# Designing a nanobody against bacterial ribosomal protein uS19

The nanobody covers a patch of helices and adjoining loops on uS19, a protein of the small ribosomal subunit, where hydrophobic and charged side chains lie close together. All structures here are computed, and every statement about binding is derived from them rather than measured.

Target: MARSLKKPPFVGRDVYRKLKSVLDRDSSTTGRNGFDTKSRATTILPEMIGLTIGIHNGMSFVQVFITEEMVGDKLGMYAPTRKFVKHAGDRKS

Starting nanobody: QVQLQESGGGLVQPGGSLRLSCAASGTLLRTYLSGWYRQAPGKERELVASIFYDGYTLYAESVEGRFTISRDNVKNTLYLQMNSLKPEDTAMYYCRDHRYRSWGQGTQVTVSS

The two are predicted to dock like this:
């Protein structure tokens, strides 16, 4: 699967380190099965499936459970930045 | 189910080389074989090397520059090339499937003069 410019998918350095930490965790049930990151441009890797990742949207970390169909998308796709005002009637039906 | 089989261990002199292999059967995607671990007698299990889906690798400090992890996606096989072996590398070596967090039975590596 080649891309036009042969560029690898972007993954933030903090994501690799945090992912390694979660994957290296001994069979402890006391640790969180996931981590937080501000790296919204990170491509979701298959190793992330089953984790709950907190993705920063500019205000807080939105907790997102990673599923198989999400692989290849950017993390930020699942934590939209919140700079709009939504009319109340628009959400009610 | 994923079943893991490590191989390639053995007895080797200091400075020698070995190449470990881990083959998986069943429904294995290349992202399921992600790392090598080792456990020496009287020590805790430790990570030796990891490889991510995109090919990014991480190594334990004690093996960096001497060990190389790689993956053959055609054969669904994970490798660990171990060069410049030292007695402290003596351990049972395990591959791990990250998705099911399964362990193989291991392959013994013994480095002695």
């Amino acid at each position: 699967m080649a891309r036009s410019l042969k560029k690898p998918p972007f993954v933030g350095r903090d994501v690799y380190r945090k992912l390694k930490s979660v994957l290296d965790r001994d069979s402890s049930t006391t640790g969180r099965n996931g981590f937080d990151t501000k790296s919204r441009a990170t491509t979701i890797l298959p190793e992330m499936i089953g984790l709950t990742i907190g993705i920063h949207n500019g205000m807080s970390f939105v907790q997102v459970f990673i599923t198989e169909e999400m692989v290849g998308d950017k993390l930020g796709m699942y934590a939209p930045t919140r700079k709009f005002v939504k009319h109340a009637g628009d959400r009610k039906s | 189910q994923v079943q893991l089989q490590e191989s390639g261990g053995g007895l080797v002199q200091p400075g020698g080389s070995l190449r470990l292999s881990c083959a998986a059967s069943g429904t294995l995607l290349r992202t399921y074989l992600s790392g090598w671990y080792r456990q020496a007698p009287g020590k805790e299990r430790e990570l030796v090397a990891s490889i991510f889906y995109d090919g990014y690798t991480l190594y334990a400090e004690s093996v960096e520059g001497r060990f190389t992890i790689s993956r053959d996606n055609v054969k669904n096989t994970l490798y660990l090339q171990m060069n410049s072996l030292k007695p402290e590398d003596t351990a049972m070596y395990y591959c791990r499937d990250h998705r099911y967090r399964s362990w193989g039975q291991g392959t013994q590596v013994t480095v002695s003069s």

Numbering is sequential along each chain, not by an antibody scheme. Residues belong to the nanobody unless marked as the target's. Each mutant is compared with the parent sequence, the best design up to that point.

## Y53R

What does arginine do at CDR2 position 53?

Prediction: The mutant ranks lower and is dropped. Y53 rests against target P46 and hydrogen-bonds through its backbone to target E47. Arginine might seem a good partner for that glutamate, but no reliable binding pose emerges.

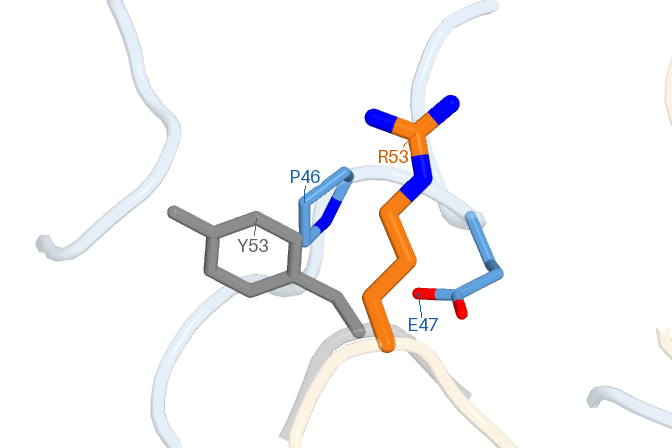
Y53R beside target P46 and E47, with the old side chain gray, the new one orange and target residues blue. In every panel, a dashed line is a polar contact in that particular model; the text goes by what most predictions agree on, which may be fewer bonds.

## I51Y/Y53R/Y56I

How do these CDR2 substitutions fare together?

Prediction: Predicted affinity falls sharply, and the parent sequence stays. In the parent, I51 grazes target E47, Y53 meets target P46 and E47, and Y56 lies against target Y16. The mutant cannot be placed with confidence, and the larger drop cannot be assigned to any single substitution.

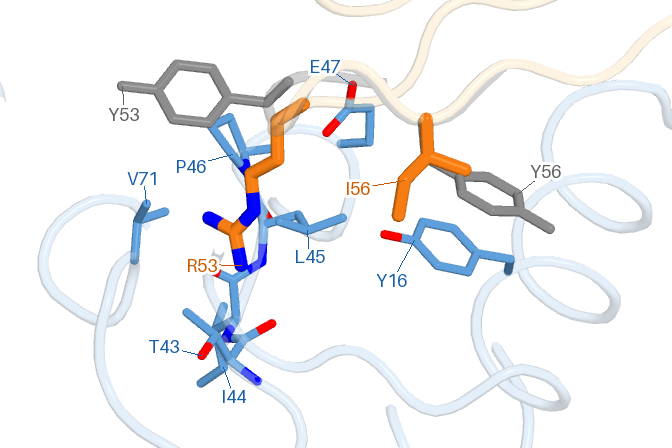
Y53R and Y56I overlaid on the parent's pose, near target Y16, P46 and E47.

## H98N

Can asparagine stand in for histidine in CDR3?

Prediction: The ranking is essentially unchanged, so H98 stays. Both side chains touch target L23, suggesting that the ring is dispensable. R101 loses its hydrogen bond to target N33 at no evident cost.

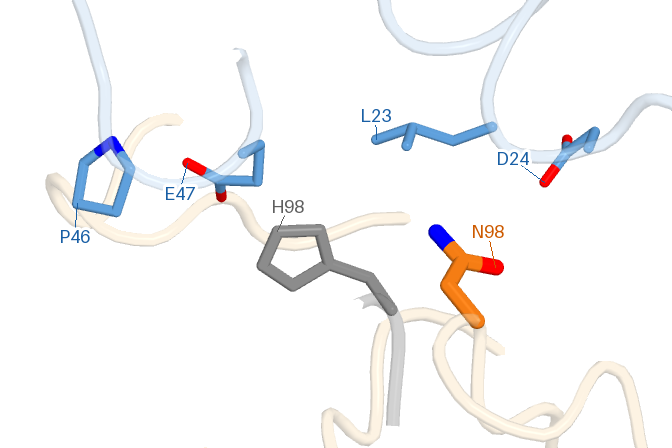
H98N with target L23 and D24.

## H98F/R99Y/R101G

What follows from this broader rewrite of CDR3?

Prediction: The predicted effect is strongly negative, and the set is discarded. In the parent, H98 touches target L23, R101 hydrogen-bonds to target N33, and R99 has no lasting contact. The mutant yields no dependable pose, leaving the cause unresolved.

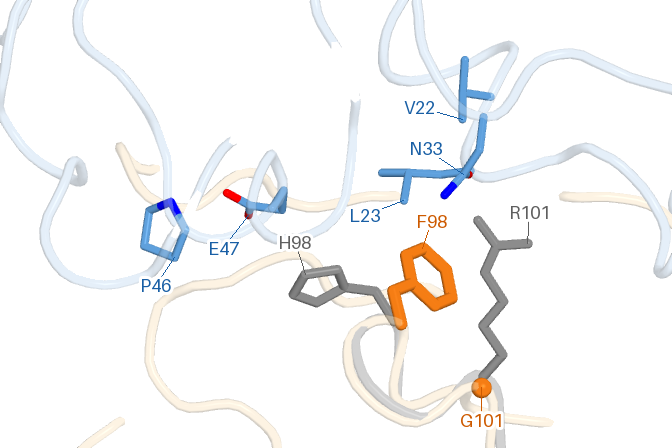
H98F and R101G superimposed on the parent's pose, near target L23 and N33.

## Y53S

How does serine compare with tyrosine at position 53?

Prediction: Predicted affinity rises, and this mutant becomes the parent sequence. Serine keeps the contact with target P46 and the backbone hydrogen bond to target E47, and its side chain now bonds to that glutamate too. A short hydroxyl group seems well placed here, even though F52 loses touch with target E47 and R101 with target N33.

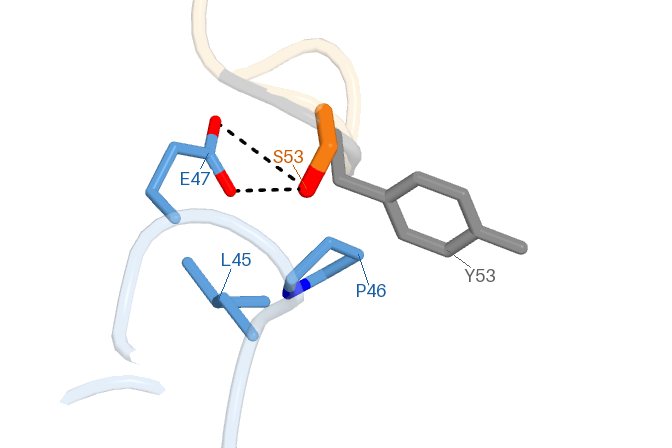
Y53S with target L45, P46 and E47.

## Y56T

What happens with threonine at CDR2 position 56?

Prediction: The modelled interface deteriorates badly, so Y56 is kept. Its ring lies against target Y16, whereas the threonine mutant finds no trustworthy pose. A short, branched side chain probably cannot cover the same surface.

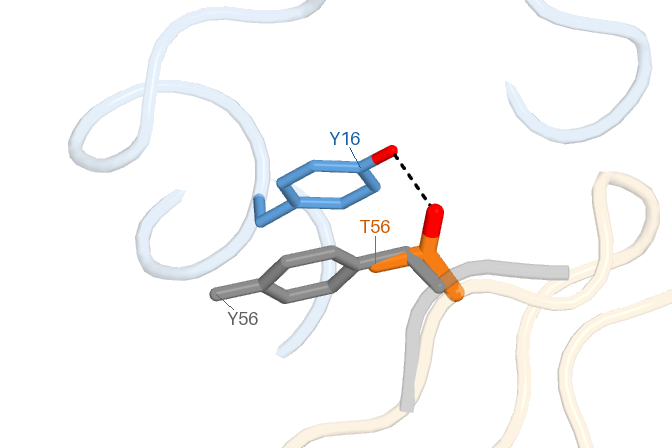
Y56T with target Y16.

## Y56F

And with phenylalanine there?

Prediction: The mutant ranks about level, and the parent sequence stands. F56 still meets target Y16 and also touches target R13, while L33 gains contact with target E47. Together with threonine, this suggests that the ring matters more than the hydroxyl.

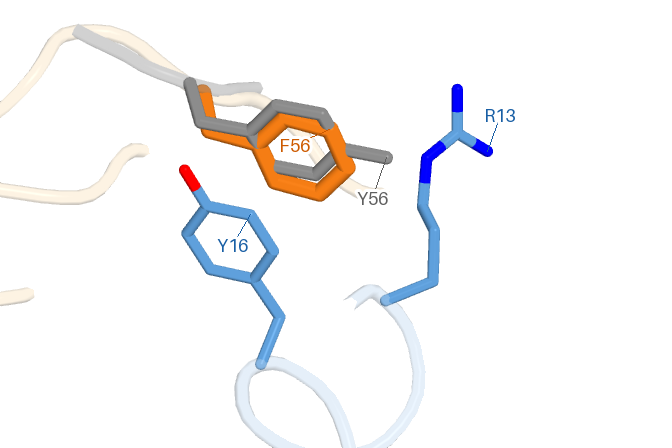
Y56F with target R13 and Y16.

## S34M

What is the effect of methionine at CDR1 position 34?

Prediction: The modelled interface improves, and S34M is carried forward. Neither side chain stays in contact with the target, but L33 and F52 now both lean on target E47. Methionine may help indirectly by supporting the loops.

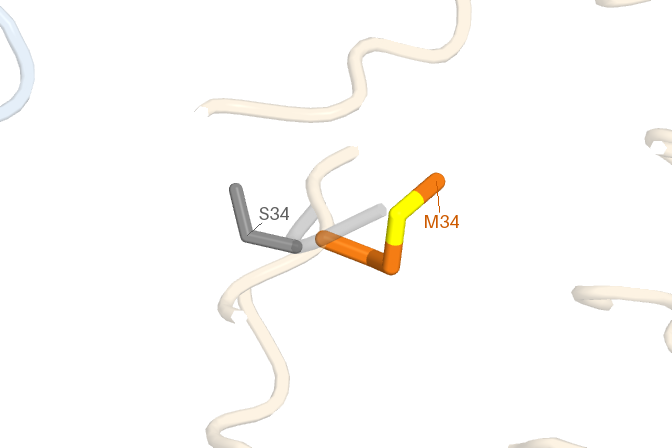
S34M, with no target residue near enough to be drawn.

## Y32R

How does arginine fare at CDR1 position 32?

Prediction: Predicted affinity falls, so Y32 remains. Tyrosine sits against target E47, which arginine only brushes. R99 gains hydrogen bonds to the backbone of target E47 and I49, but Y37 loses its bond to target K20, and F52 leaves target E47. Opposite charge apparently does not replace the ring's fit.

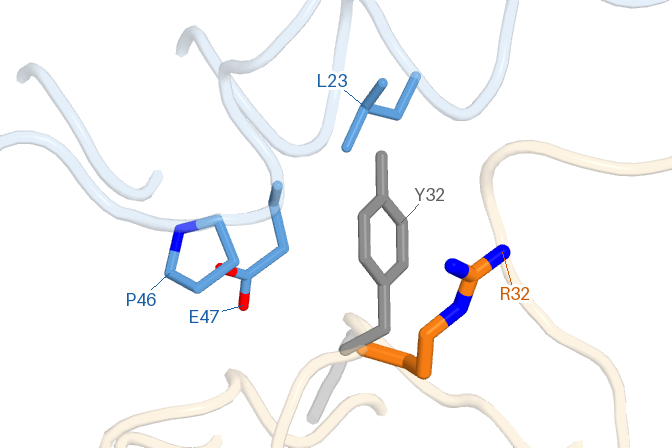
Y32R with target L23, P46 and E47.

## S53K

What does lysine do in place of S53?

Prediction: The mutant ranks far lower and is set aside. Serine touches target P46 and hydrogen-bonds to target E47, while lysine gives no credible pose. Like arginine, it may be too long for this spot, or its charge may be unwelcome.

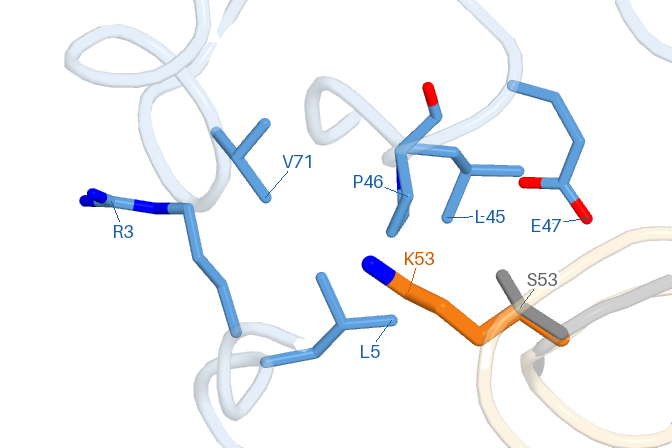
S53K laid onto the parent's pose, near target L45, P46 and E47.

## R99Y

What does this CDR3 substitution do on its own?

Prediction: The predicted effect is positive, and R99Y joins the parent sequence. Neither residue holds a persistent contact with the target, so the contacts do not explain the gain. The substitution alone is thus unlikely to account for the drop with H98F/R99Y/R101G.

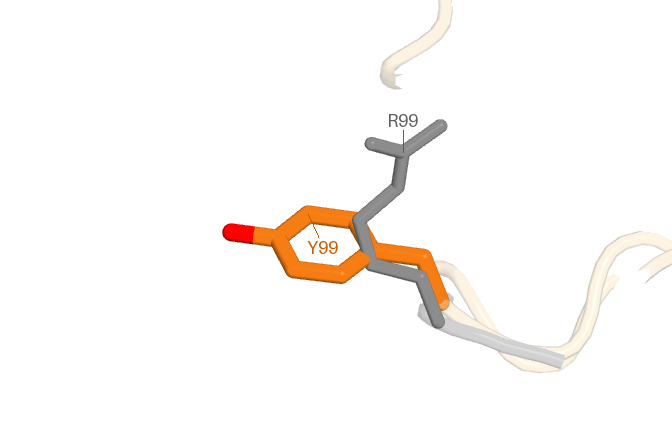
R99Y, with no target residue within drawing distance.

## Y32W

How does a larger ring behave at position 32?

Prediction: Predicted affinity drops steeply, and tyrosine is retained. Y32 lies against target P46 and E47; tryptophan keeps these contacts and reaches target I49 as well. The contacts offer no explanation, though the extra bulk may strain the fit.

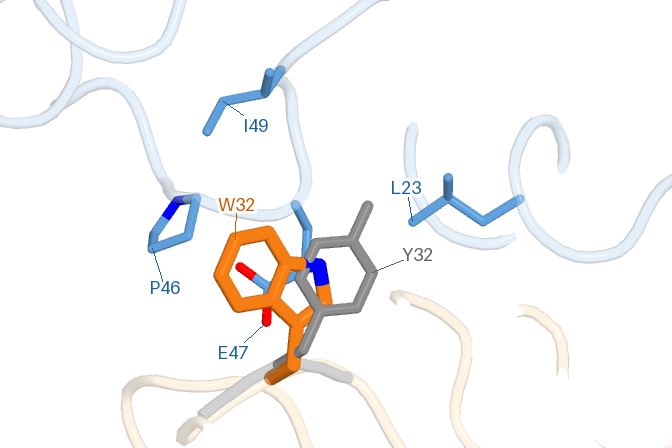
Y32W with target P46, E47 and I49.

## L33A

What happens when CDR1 leucine 33 becomes alanine?

Prediction: The modelled interface deteriorates, so L33 stays. Leucine spans target K20, L23 and E47. Alanine keeps its contact and backbone hydrogen bond with target E47 but no longer reaches the others, probably leaving hydrophobic surface uncovered.

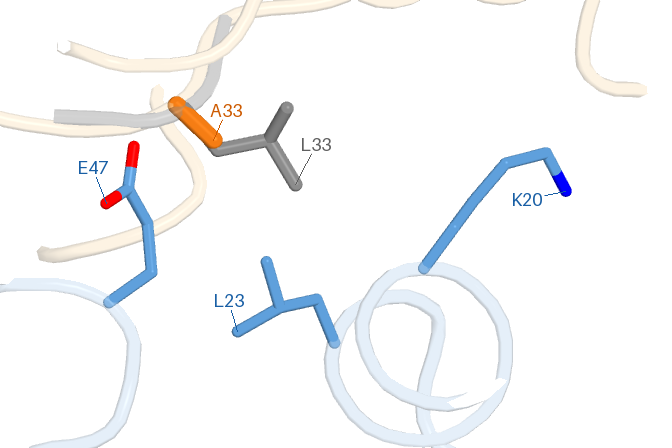
L33A with target K20, L23 and E47.

## D54S

How does serine compare with aspartate at CDR2 position 54?

Prediction: The mutant ranks higher and becomes the parent sequence. Both residues touch target P9 and L45 and hydrogen-bond to target Y16, although serine no longer packs against that ring. It plausibly preserves the bond without the cost of burying a charge among hydrophobic neighbours.

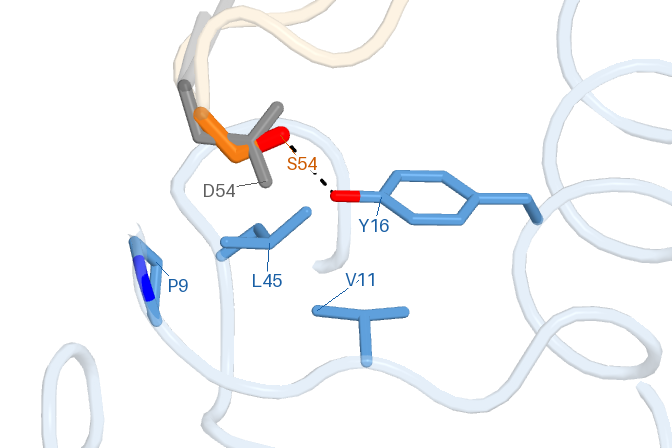
D54S with target P9, Y16 and L45.

## L58D/H98L/Y100R

What comes of combining these CDR2 and CDR3 substitutions?

Prediction: Predicted affinity rises, and the whole set is adopted. L58 merely leans on target K20, whereas D58 forms a salt bridge with it. L98 settles against target L23 and D24, which histidine only skims in the parent. Position 100 has no stable contact before or after.

Elsewhere, Y37 gains packing against target D24, and Y99 meets target E47 and hydrogen-bonds to the backbone of target I49. F52 loses target E47, and S54 loses target L45. Charge pairing and hydrophobic fit may both contribute, but no substitution can be credited alone.

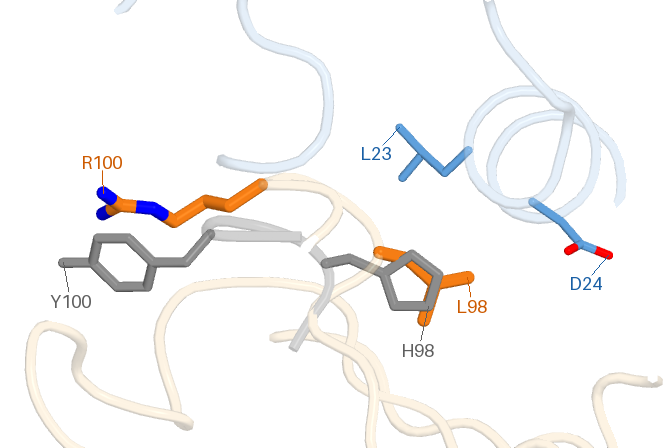
H98L and Y100R with target L23 and D24.

## S53Y

What if position 53 returns to tyrosine in this background?

Prediction: The predicted effect is negative, and serine is kept. Tyrosine retains the contact with target P46 and the backbone bond to target E47, but gives up the side-chain bond, which supports the earlier reading of Y53S. R96 gains a bond to the backbone of target D24, while R101 comes near the like-charged target R25.

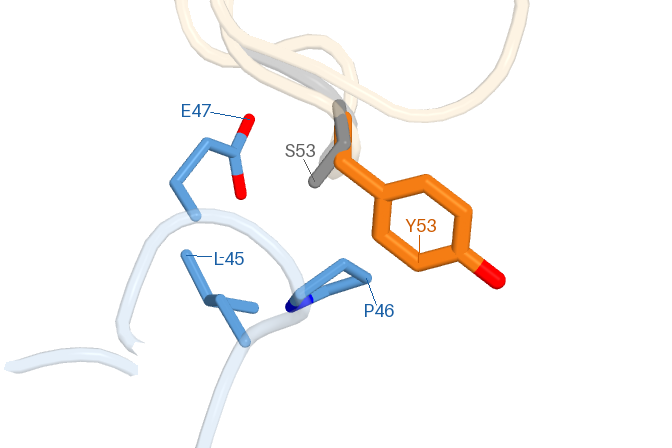
S53Y with target L45, P46 and E47.

## What the target wants from a binder

The best design carries S34M/Y53S/D54S/L58D/H98L/R99Y/Y100R. It ranks far above the start, and its interface is modelled with confidence.

Final nanobody: QVQLQESGGGLVQPGGSLRLSCAASGTLLRTYLMGWYRQAPGKERELVASIFSSGYTDYAESVEGRFTISRDNVKNTLYLQMNSLKPEDTAMYYCRDLYRRSWGQGTQVTVSS

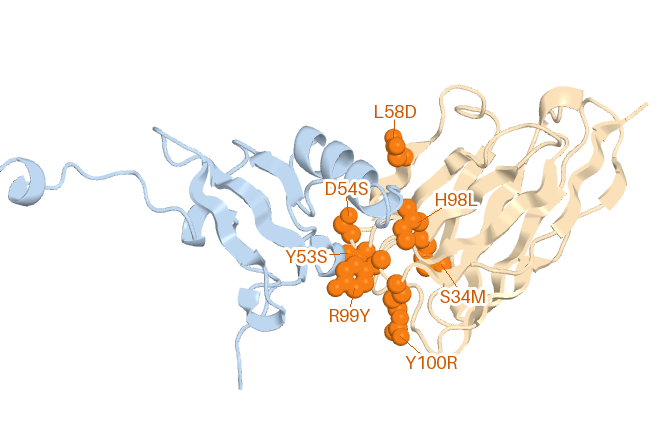
The final complex, with the target pale blue, the nanobody pale orange and side chains that differ from the start as orange spheres.

Around target P46 and E47, the predictions favor tyrosine at 32, serine at 53, and a leucine at 33 that also reaches target K20 and L23. Around target Y16, they favor an aromatic ring at 56 and a small, neutral hydrogen-bonding residue at 54.

F52 covers target Y16, L19 and K20, while framework residues L47 and Y37 meet target K20 and D24 respectively; none of these nanobody positions is varied. D58 pairing with target K20 and L98 against target L23 are supported only as a set with R100. M34 and Y99 are each favored, although neither gain comes with a direct contact.

The predictions argue against arginine or lysine at 53 and arginine at 32, despite the nearby target glutamate. They also disfavor tryptophan at 32, alanine at 33 and threonine at 56. Side chains that fit the local surface appear to count for more than added bulk or a longer list of contacts.